# Sequence changes in a nanobody modelled against an Allobranchiibius VOC domain protein

The target was a VOC domain-containing protein from Allobranchiibius: MTQNTEPHAIQGAPSYIELGVEDADRARAFYGALFGWRMNGAAGPGQASTGGLNIGIHDHDPSSLLEVFFTVHDLDSAIAKVAELGGRIVGDIHAESAEFGRWVECDDDQGVRFGLRQPAG

The starting binder was a nanobody: QVQLQESGGGLVQAGGSLRLSCAASGNVSNIHYMGWYRQAPGKEREFVAGITDRGSLYADSVKGRFTISRDNAKNTVYLQMNSLKPEDTAVYYCAAQVRVLGKDYWGQGTQVTVSS

Predicted starting complex, target first:
């Protein structure tokens, strides 16, 4: 599947979703049947793909939320802007994976949780 | 990387209590979820209790008897186990799920034995 619709990271576009559910197998079944997401592994927590966007599925997660991560070209500038606009970062800034890049969670000025990521390269 | 170290297991009489601890170390800042799982001999590992910033979740078999809590300053979760029964006998494992990409980390386990 052709997948690189980014002109190498569209500023402000959603590019990743965290899905926290109580039962990852039920989520796999539900979204697999509804949307045809491609799933890694056979069961449990893991990663799904729409072909253009990845979804991390967490198991036994009481949050029951979808959290969207948005791409930014410069994470440090975006973090400063979040603070200026009345939001805040949540936790630390991370660089876990070369594929995902640097990232941080935020709350907007109304407490809505979202993520920011700066892809590598 | 995240390392998890369980402690607090042991031998206890039925009806008694134990408190398990799981201390996380390493790159702990991205931990989203911590939870407890258990495996009795000859059985599959099963979920016991889990916690995130948004709440906690319990297996039906332990509701009302076990309580999970977290001390974020110490990056430690606890499992308070009250009214223990022989069927609670198992190796108890701590697990952590980190934000993004769904990586899981596991401790080596701590034995809980409940005698009748």
């Amino acid at each position: 599947m052709t997948q690189n619709t980014e002109p190498h990271a569209i500023q402000g576009a959603p590019s990743y979703i965290e899905l926290g559910v109580e039962d990852a197998d039920r989520a796999r079944a539900f979204y697999g049947a509804l949307f045809g997401w491609r799933m890694n592994g056979a069961a449990g927590p893991g990663q799904a793909s729409t072909g253009g966007l990845n979804i991390g599925i967490h198991d036994h997660d009481p949050s029951s939320l979808l959290e969207v991560f948005f791409t930014v070209h410069d994470l440090d500038s975006a973090i400063a802007k979040v603070a200026e606009l009345g939001g805040r970062i949540v936790g630390d800034i991370h660089a876990e994976s070369a594929e995902f890049g640097r990232w941080v969670e935020c709350d907007d000025d109304q407490g809505v949780r979202f993520g920011l990521r700066q892809p590598a390269g | 990387q995240v390392q998890l170290q369980e402690s607090g297991g042991g031998l206890v009489q039925a009806g008694g209590s134990l408190r398990l601890s799981c201390a996380a170390s390493g790159n702990v800042s991205n931990i989203h979820y911590m939870g407890w799982y258990r495996q009795a001999p000859g059985k599959e590992r099963e979920f016991v209790a889990g916690i995130t910033d948004r709440g906690s979740l319990y297996a039906d078999s332990v509701k009302g008897r076990f309580t999970i809590s977290r001390d974020n300053a110490k990056n430690t979760v606890y499992l308070q186990m009250n009214s223990l029964k022989p069927e609670d006998t198992a190796v108890y494992y701590c697990a952590a799920q980190v934000r993004v990409l769904g990586k899981d980390y596991w401790g080596q386990g701590t034995q809980v034995t409940v005698s009748s």

The target site combined strands bearing Tyr16, Glu18, Phe69 and Trp103 with loops that included Asp59 to Ser63 and Phe100. All structures and outcomes were computed, with each mutation's effect inferred from a predicted interface rather than measured. Mutations always refer to the binder, numbered sequentially along its chain. The best design at each stage is called the working design.

## Serine 56 to glutamine and leucine 57 to serine

Given these mutations, the binder was predicted to bind less well. In CDR2, Leu57 had rested against target Glu22 and His60, whereas the smaller serine only grazed His60. Position 56 remained marginal, so lost packing was a plausible cause.

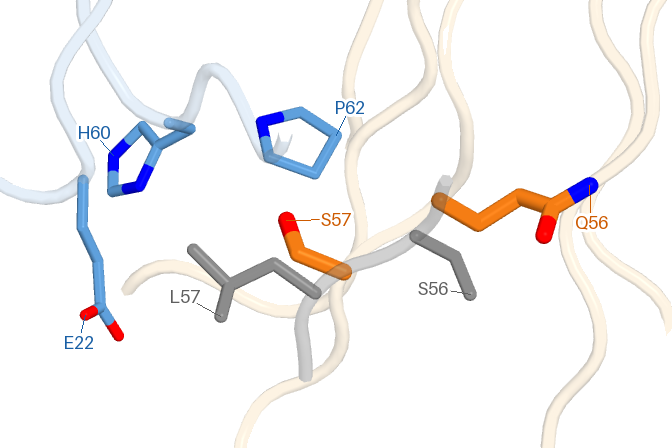
Leucine 57 to serine and serine 56 to glutamine near target Glu22, His60 and Pro62, with old side chains gray, new ones orange and target residues blue. Each close-up shows one of several predicted models, with close polar atoms joined by dashes; the text goes by what most predictions agree on, which may be fewer bonds.

## Asparagine 27 to lysine and serine 29 to proline

The modelled interaction roughly kept the strength of the working design, which was retained. Neither residue at CDR1 position 27 engaged the target steadily. Pro29 surrendered serine's hydrogen bond to target Asp92, suggesting that this bond was dispensable.

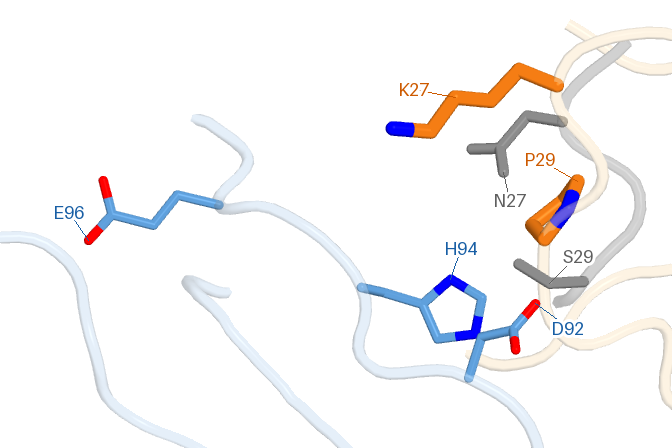
Serine 29 to proline and asparagine 27 to lysine, with target Asp92, His94 and Glu96.

## Serine 29 to leucine and leucine 57 to phenylalanine

Carrying Leu29 and Phe57, the binder was impaired in predicted binding. Both side chains were bulkier than those that had met target Asp92 and His60, but no reliable pose emerged to test for crowding.

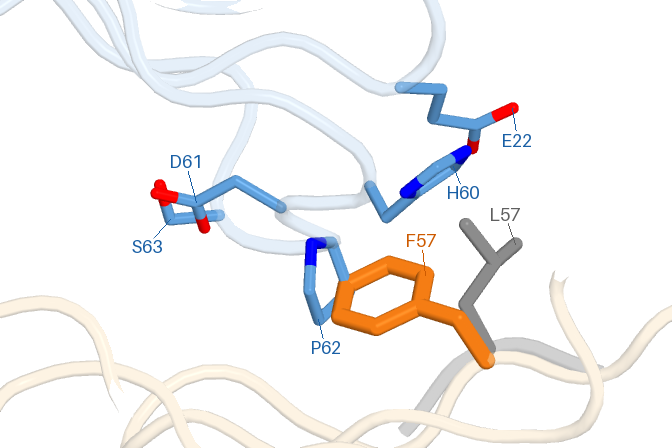
Leucine 57 to phenylalanine, laid onto the earlier pose, near target Glu22 and His60.

## Glycine 55 to asparagine and leucine 101 to methionine

Weaker binding was computed for this pair. Asn55 settled against target Pro62, while Met101 in CDR3 remained as loosely engaged as leucine. The pose shifted, giving binder Arg99 a salt bridge to target Glu18 but breaking binder Val100's backbone hydrogen bond to that residue and separating binder Arg54 from target Ser63.

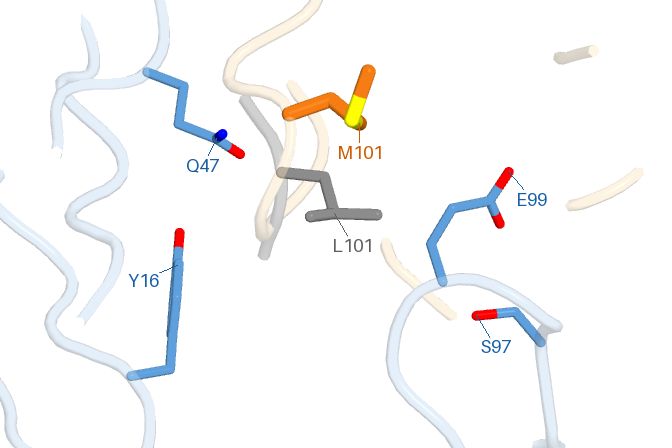
Leucine 101 to methionine, with target Tyr16, Gln47, Ser97 and Glu99.

## Serine 29 to threonine and leucine 57 to serine

Here the prediction was for poorer binding. No dependable pose was obtained, although the result again suggested that serine could not replace leucine's packing against target Glu22 and His60.

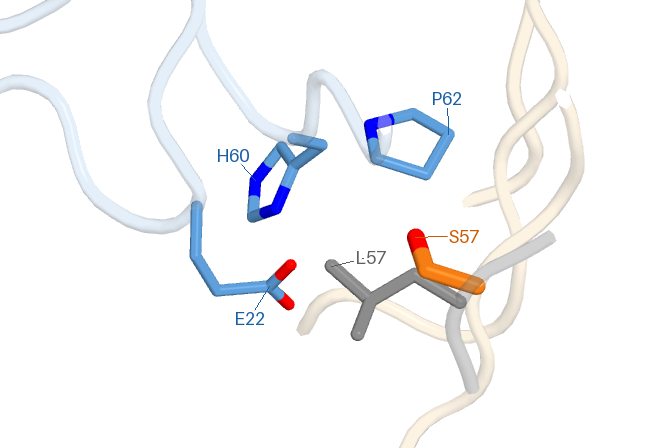
Leucine 57 to serine, with target Glu22, His60 and Pro62.

## Tyrosine 33 to phenylalanine and serine 56 to alanine

This variant probably bound worse, according to the model. Each mutation removed a hydroxyl, one beside target His60 and one near Pro62. Neither had formed an identified hydrogen bond to the target, and the uncertain pose left the loss unexplained.

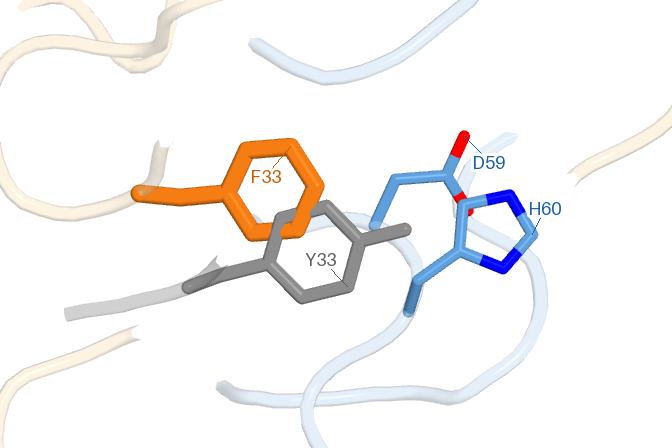
Tyrosine 33 to phenylalanine, with target Asp59 and His60.

## Serine 29 to isoleucine and glycine 55 to serine

With Ile29 and Ser55, the binder was expected to bind far worse. It could not be placed reliably. A branched hydrocarbon beside target Asp92, or lost glycine flexibility in CDR2, might have been responsible.

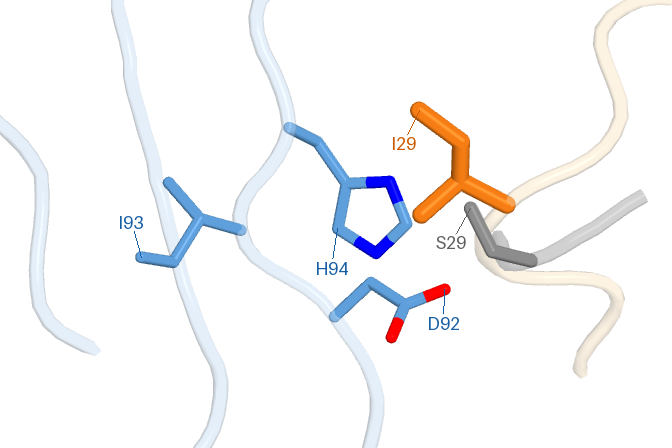
Serine 29 to isoleucine, laid onto the earlier pose, near target Asp92, Ile93 and His94.

## Serine 29 to histidine, leucine 57 to glutamine and glutamine 97 to histidine

The predicted interaction lost strength against the working design. Gln97 in CDR3 had hydrogen-bonded to target His58 and the Asp59 backbone, a geometry histidine might not reproduce. With three mutations and no trustworthy pose, the cause remained open.

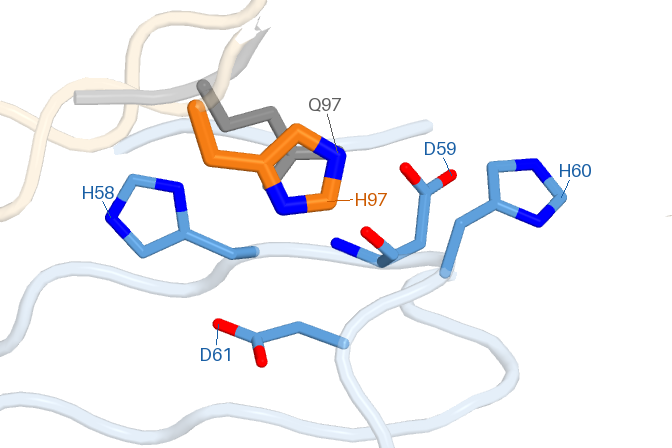
Glutamine 97 to histidine, with target His58, Asp59, His60 and Asp61.

## Asparagine 27 to aspartate and valine 100 to phenylalanine

Carrying this pair, the binder was essentially unchanged in predicted binding, and neither mutation was kept. Position 27 stayed disengaged. Val100 had nestled among target Tyr16, Phe69, Phe100 and Trp103. In a shifted pose, the larger ring retained only Tyr16 and Phe100, and its backbone bonded to target Gln47 instead of Glu18. New hydrogen bonds from CDR1 may have compensated.

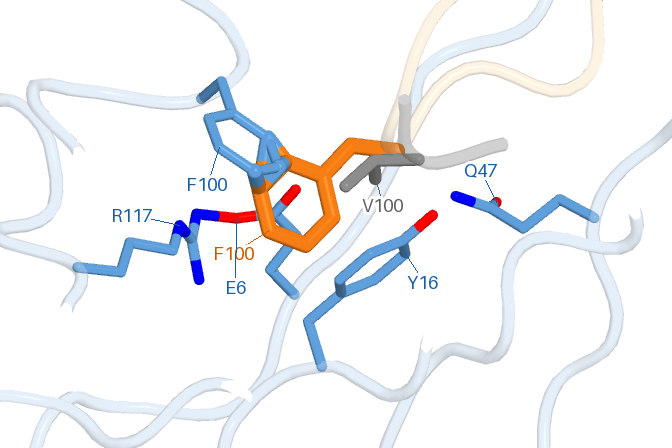
Valine 100 to phenylalanine, with the old binder laid onto the new pose, near target Tyr16, Gln47 and Phe100.

## Valine 100 to isoleucine and leucine 101 to tryptophan

Tighter binding was computed, and this variant became the working design. Ile100 preserved valine's aromatic contacts and backbone bond. Where leucine had only brushed the surface, Trp101 lay against target Tyr16, Gln47, Asn54, Glu99 and Phe100, and its backbone hydrogen-bonded to Tyr16. The broad indole plausibly filled unused space, although its contribution was not isolated.

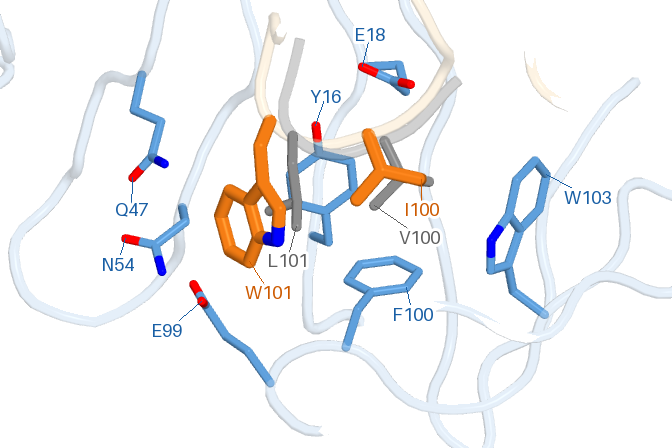
Valine 100 to isoleucine and leucine 101 to tryptophan, with target Tyr16, Glu18, Gln47, Phe100 and Trp103.

## Serine 29 to glutamate and histidine 32 to asparagine

The modelled result was weaker binding. His32 in CDR1 had contacted target His58 and hydrogen-bonded to Asp61, but asparagine scarcely reached either. Binder Leu57 also left target Glu22. Position 29 was peripheral before and after, making the loss of histidine the likelier cause.

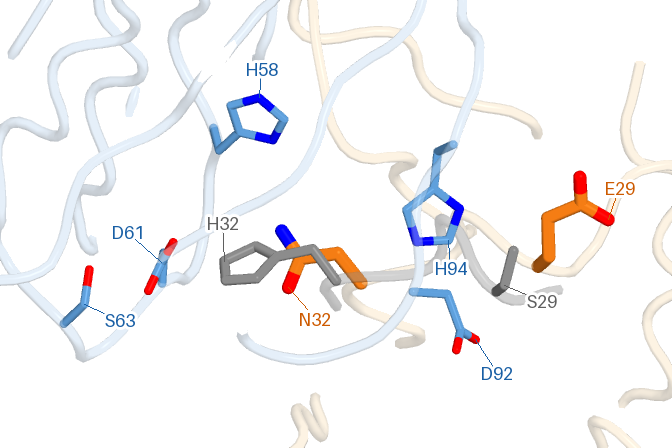
Histidine 32 to asparagine and serine 29 to glutamate, with target His58, Asp61, Asp92 and His94.

## Leucine 57 to histidine and tryptophan 101 to lysine

This variant was predicted to bind far worse. No credible pose remained. Both mutations put polar side chains at packing positions, and slender lysine was presumably unable to cover target Tyr16 and Phe100 as tryptophan had.

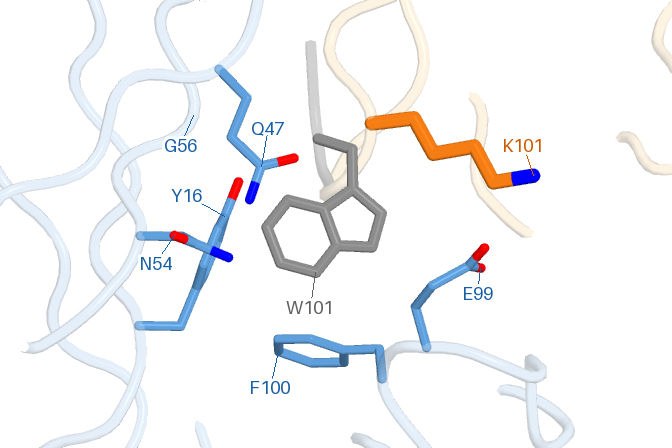
Tryptophan 101 to lysine, with target Tyr16, Gln47, Asn54 and Phe100.

## Tyrosine 33 to valine, glutamine 97 to glutamate and arginine 99 to methionine

Given these mutations, the binder was expected to bind better, and all three were carried forward. Val33 touched target Asp61, where tyrosine had met His60. Glu97 kept the bond to the target Asp59 backbone and restored one to His58, lost when Ile100 and Trp101 were introduced. Met99 gave up arginine's salt bridges to target Glu67 and Glu105 but packed against Glu18, Phe69, Trp103 and Glu105. A flexible nonpolar chain may have suited this partly aromatic patch, though credit could not be divided.

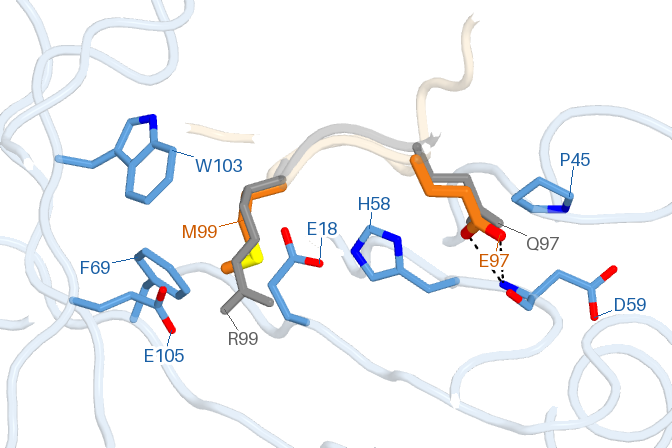
Arginine 99 to methionine and glutamine 97 to glutamate, with target His58, Asp59, Phe69, Trp103 and Glu105.

## Arginine 54 to lysine and isoleucine 100 to methionine

The modelled interaction lost strength against the working design. Lys54 still met target Ser63, and Met100 retained all four aromatic partners, so these contacts explained little. However, target Glu96 lost both its contact with position 100 and its salt bridge to binder Lys103.

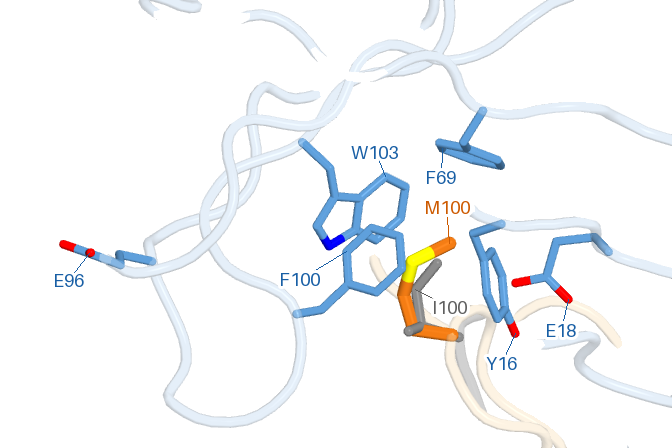
Isoleucine 100 to methionine, with target Tyr16, Phe69, Glu96, Phe100 and Trp103.

## Threonine 52 to asparagine and aspartate 104 to arginine

Carrying Asn52 and Arg104, the binder was improved in predicted binding and became the working design. Asn52 in CDR2 kept threonine's contacts with target Pro62 and Ser63 and added a hydrogen bond to Asp61. Arg104 in CDR3 reached target Pro45, which aspartate had only skimmed. Either gain might have outweighed the lost salt bridge between binder Lys103 and target Glu96.

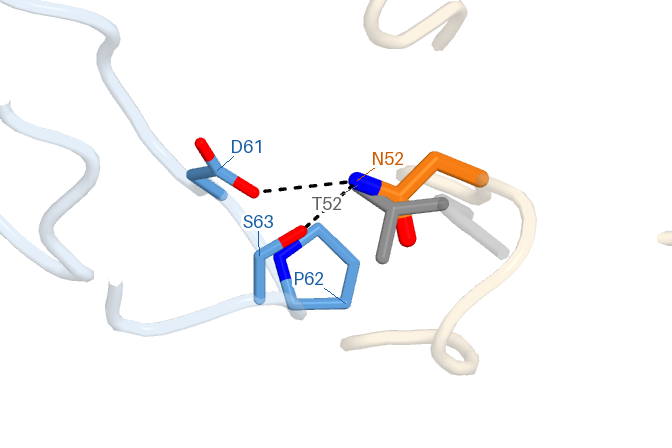
Threonine 52 to asparagine, with target Asp61, Pro62 and Ser63.

## Arginine 54 to tyrosine and valine 98 to isoleucine

About equal binding was computed, and the working design stood. Tyr54 extended arginine's contact with target Ser63 to Pro62 and Leu65 and hydrogen-bonded to Arg113, but binder Asn52 lost its bond to Ser63, perhaps offsetting this. Position 98 remained barely in reach of target His58.

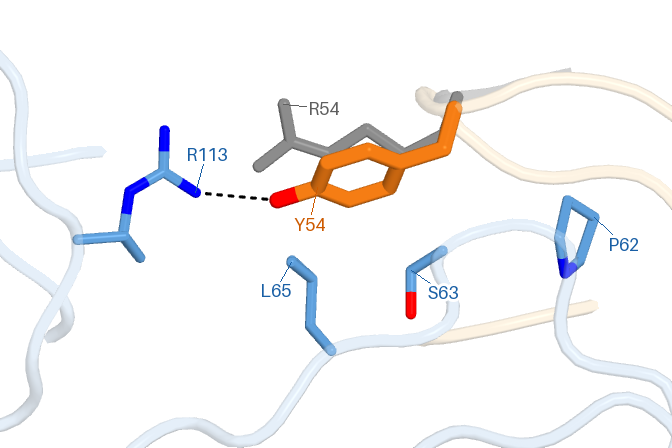
Arginine 54 to tyrosine, with target Pro62, Ser63, Leu65 and Arg113.

## The final design and the target's preferences

The best design carried Val33, Asn52, Glu97, Met99, Ile100, Trp101 and Arg104, and was predicted to bind far better than the start, with a confidently modelled interface: QVQLQESGGGLVQAGGSLRLSCAASGNVSNIHVMGWYRQAPGKEREFVAGINDRGSLYADSVKGRFTISRDNAKNTVYLQMNSLKPEDTAVYYCAAEVMIWGKRYWGQGTQVTVSS

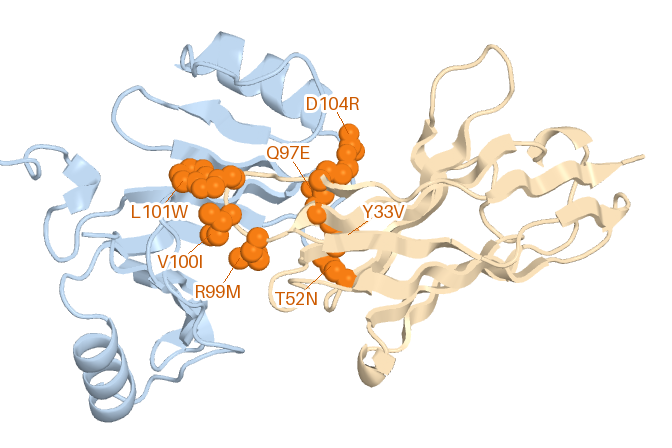
The final complex, with the target pale blue, the binder pale orange and side chains differing from the start as orange spheres.

The predictions favored a hydrophobic CDR3 against target Tyr16, Phe69, Phe100 and Trp103, with methionine at binder position 99, a branched aliphatic residue at 100 and tryptophan at 101. Beside it, they favored arginine at 104 against target Pro45, and hydrogen bonding from binder Glu97, His32 and Asn52 to the target stretch from His58 to Ser63. Binder Leu57 and framework Tyr37 and Phe47 enclosed target His60.

Variants that replaced binder Leu57, His32 or Trp101, or put methionine at 100, were disfavored, whereas extra contacts at 54 brought no net gain. Because every trial combined mutations, these preferences remain inferences about the individual positions.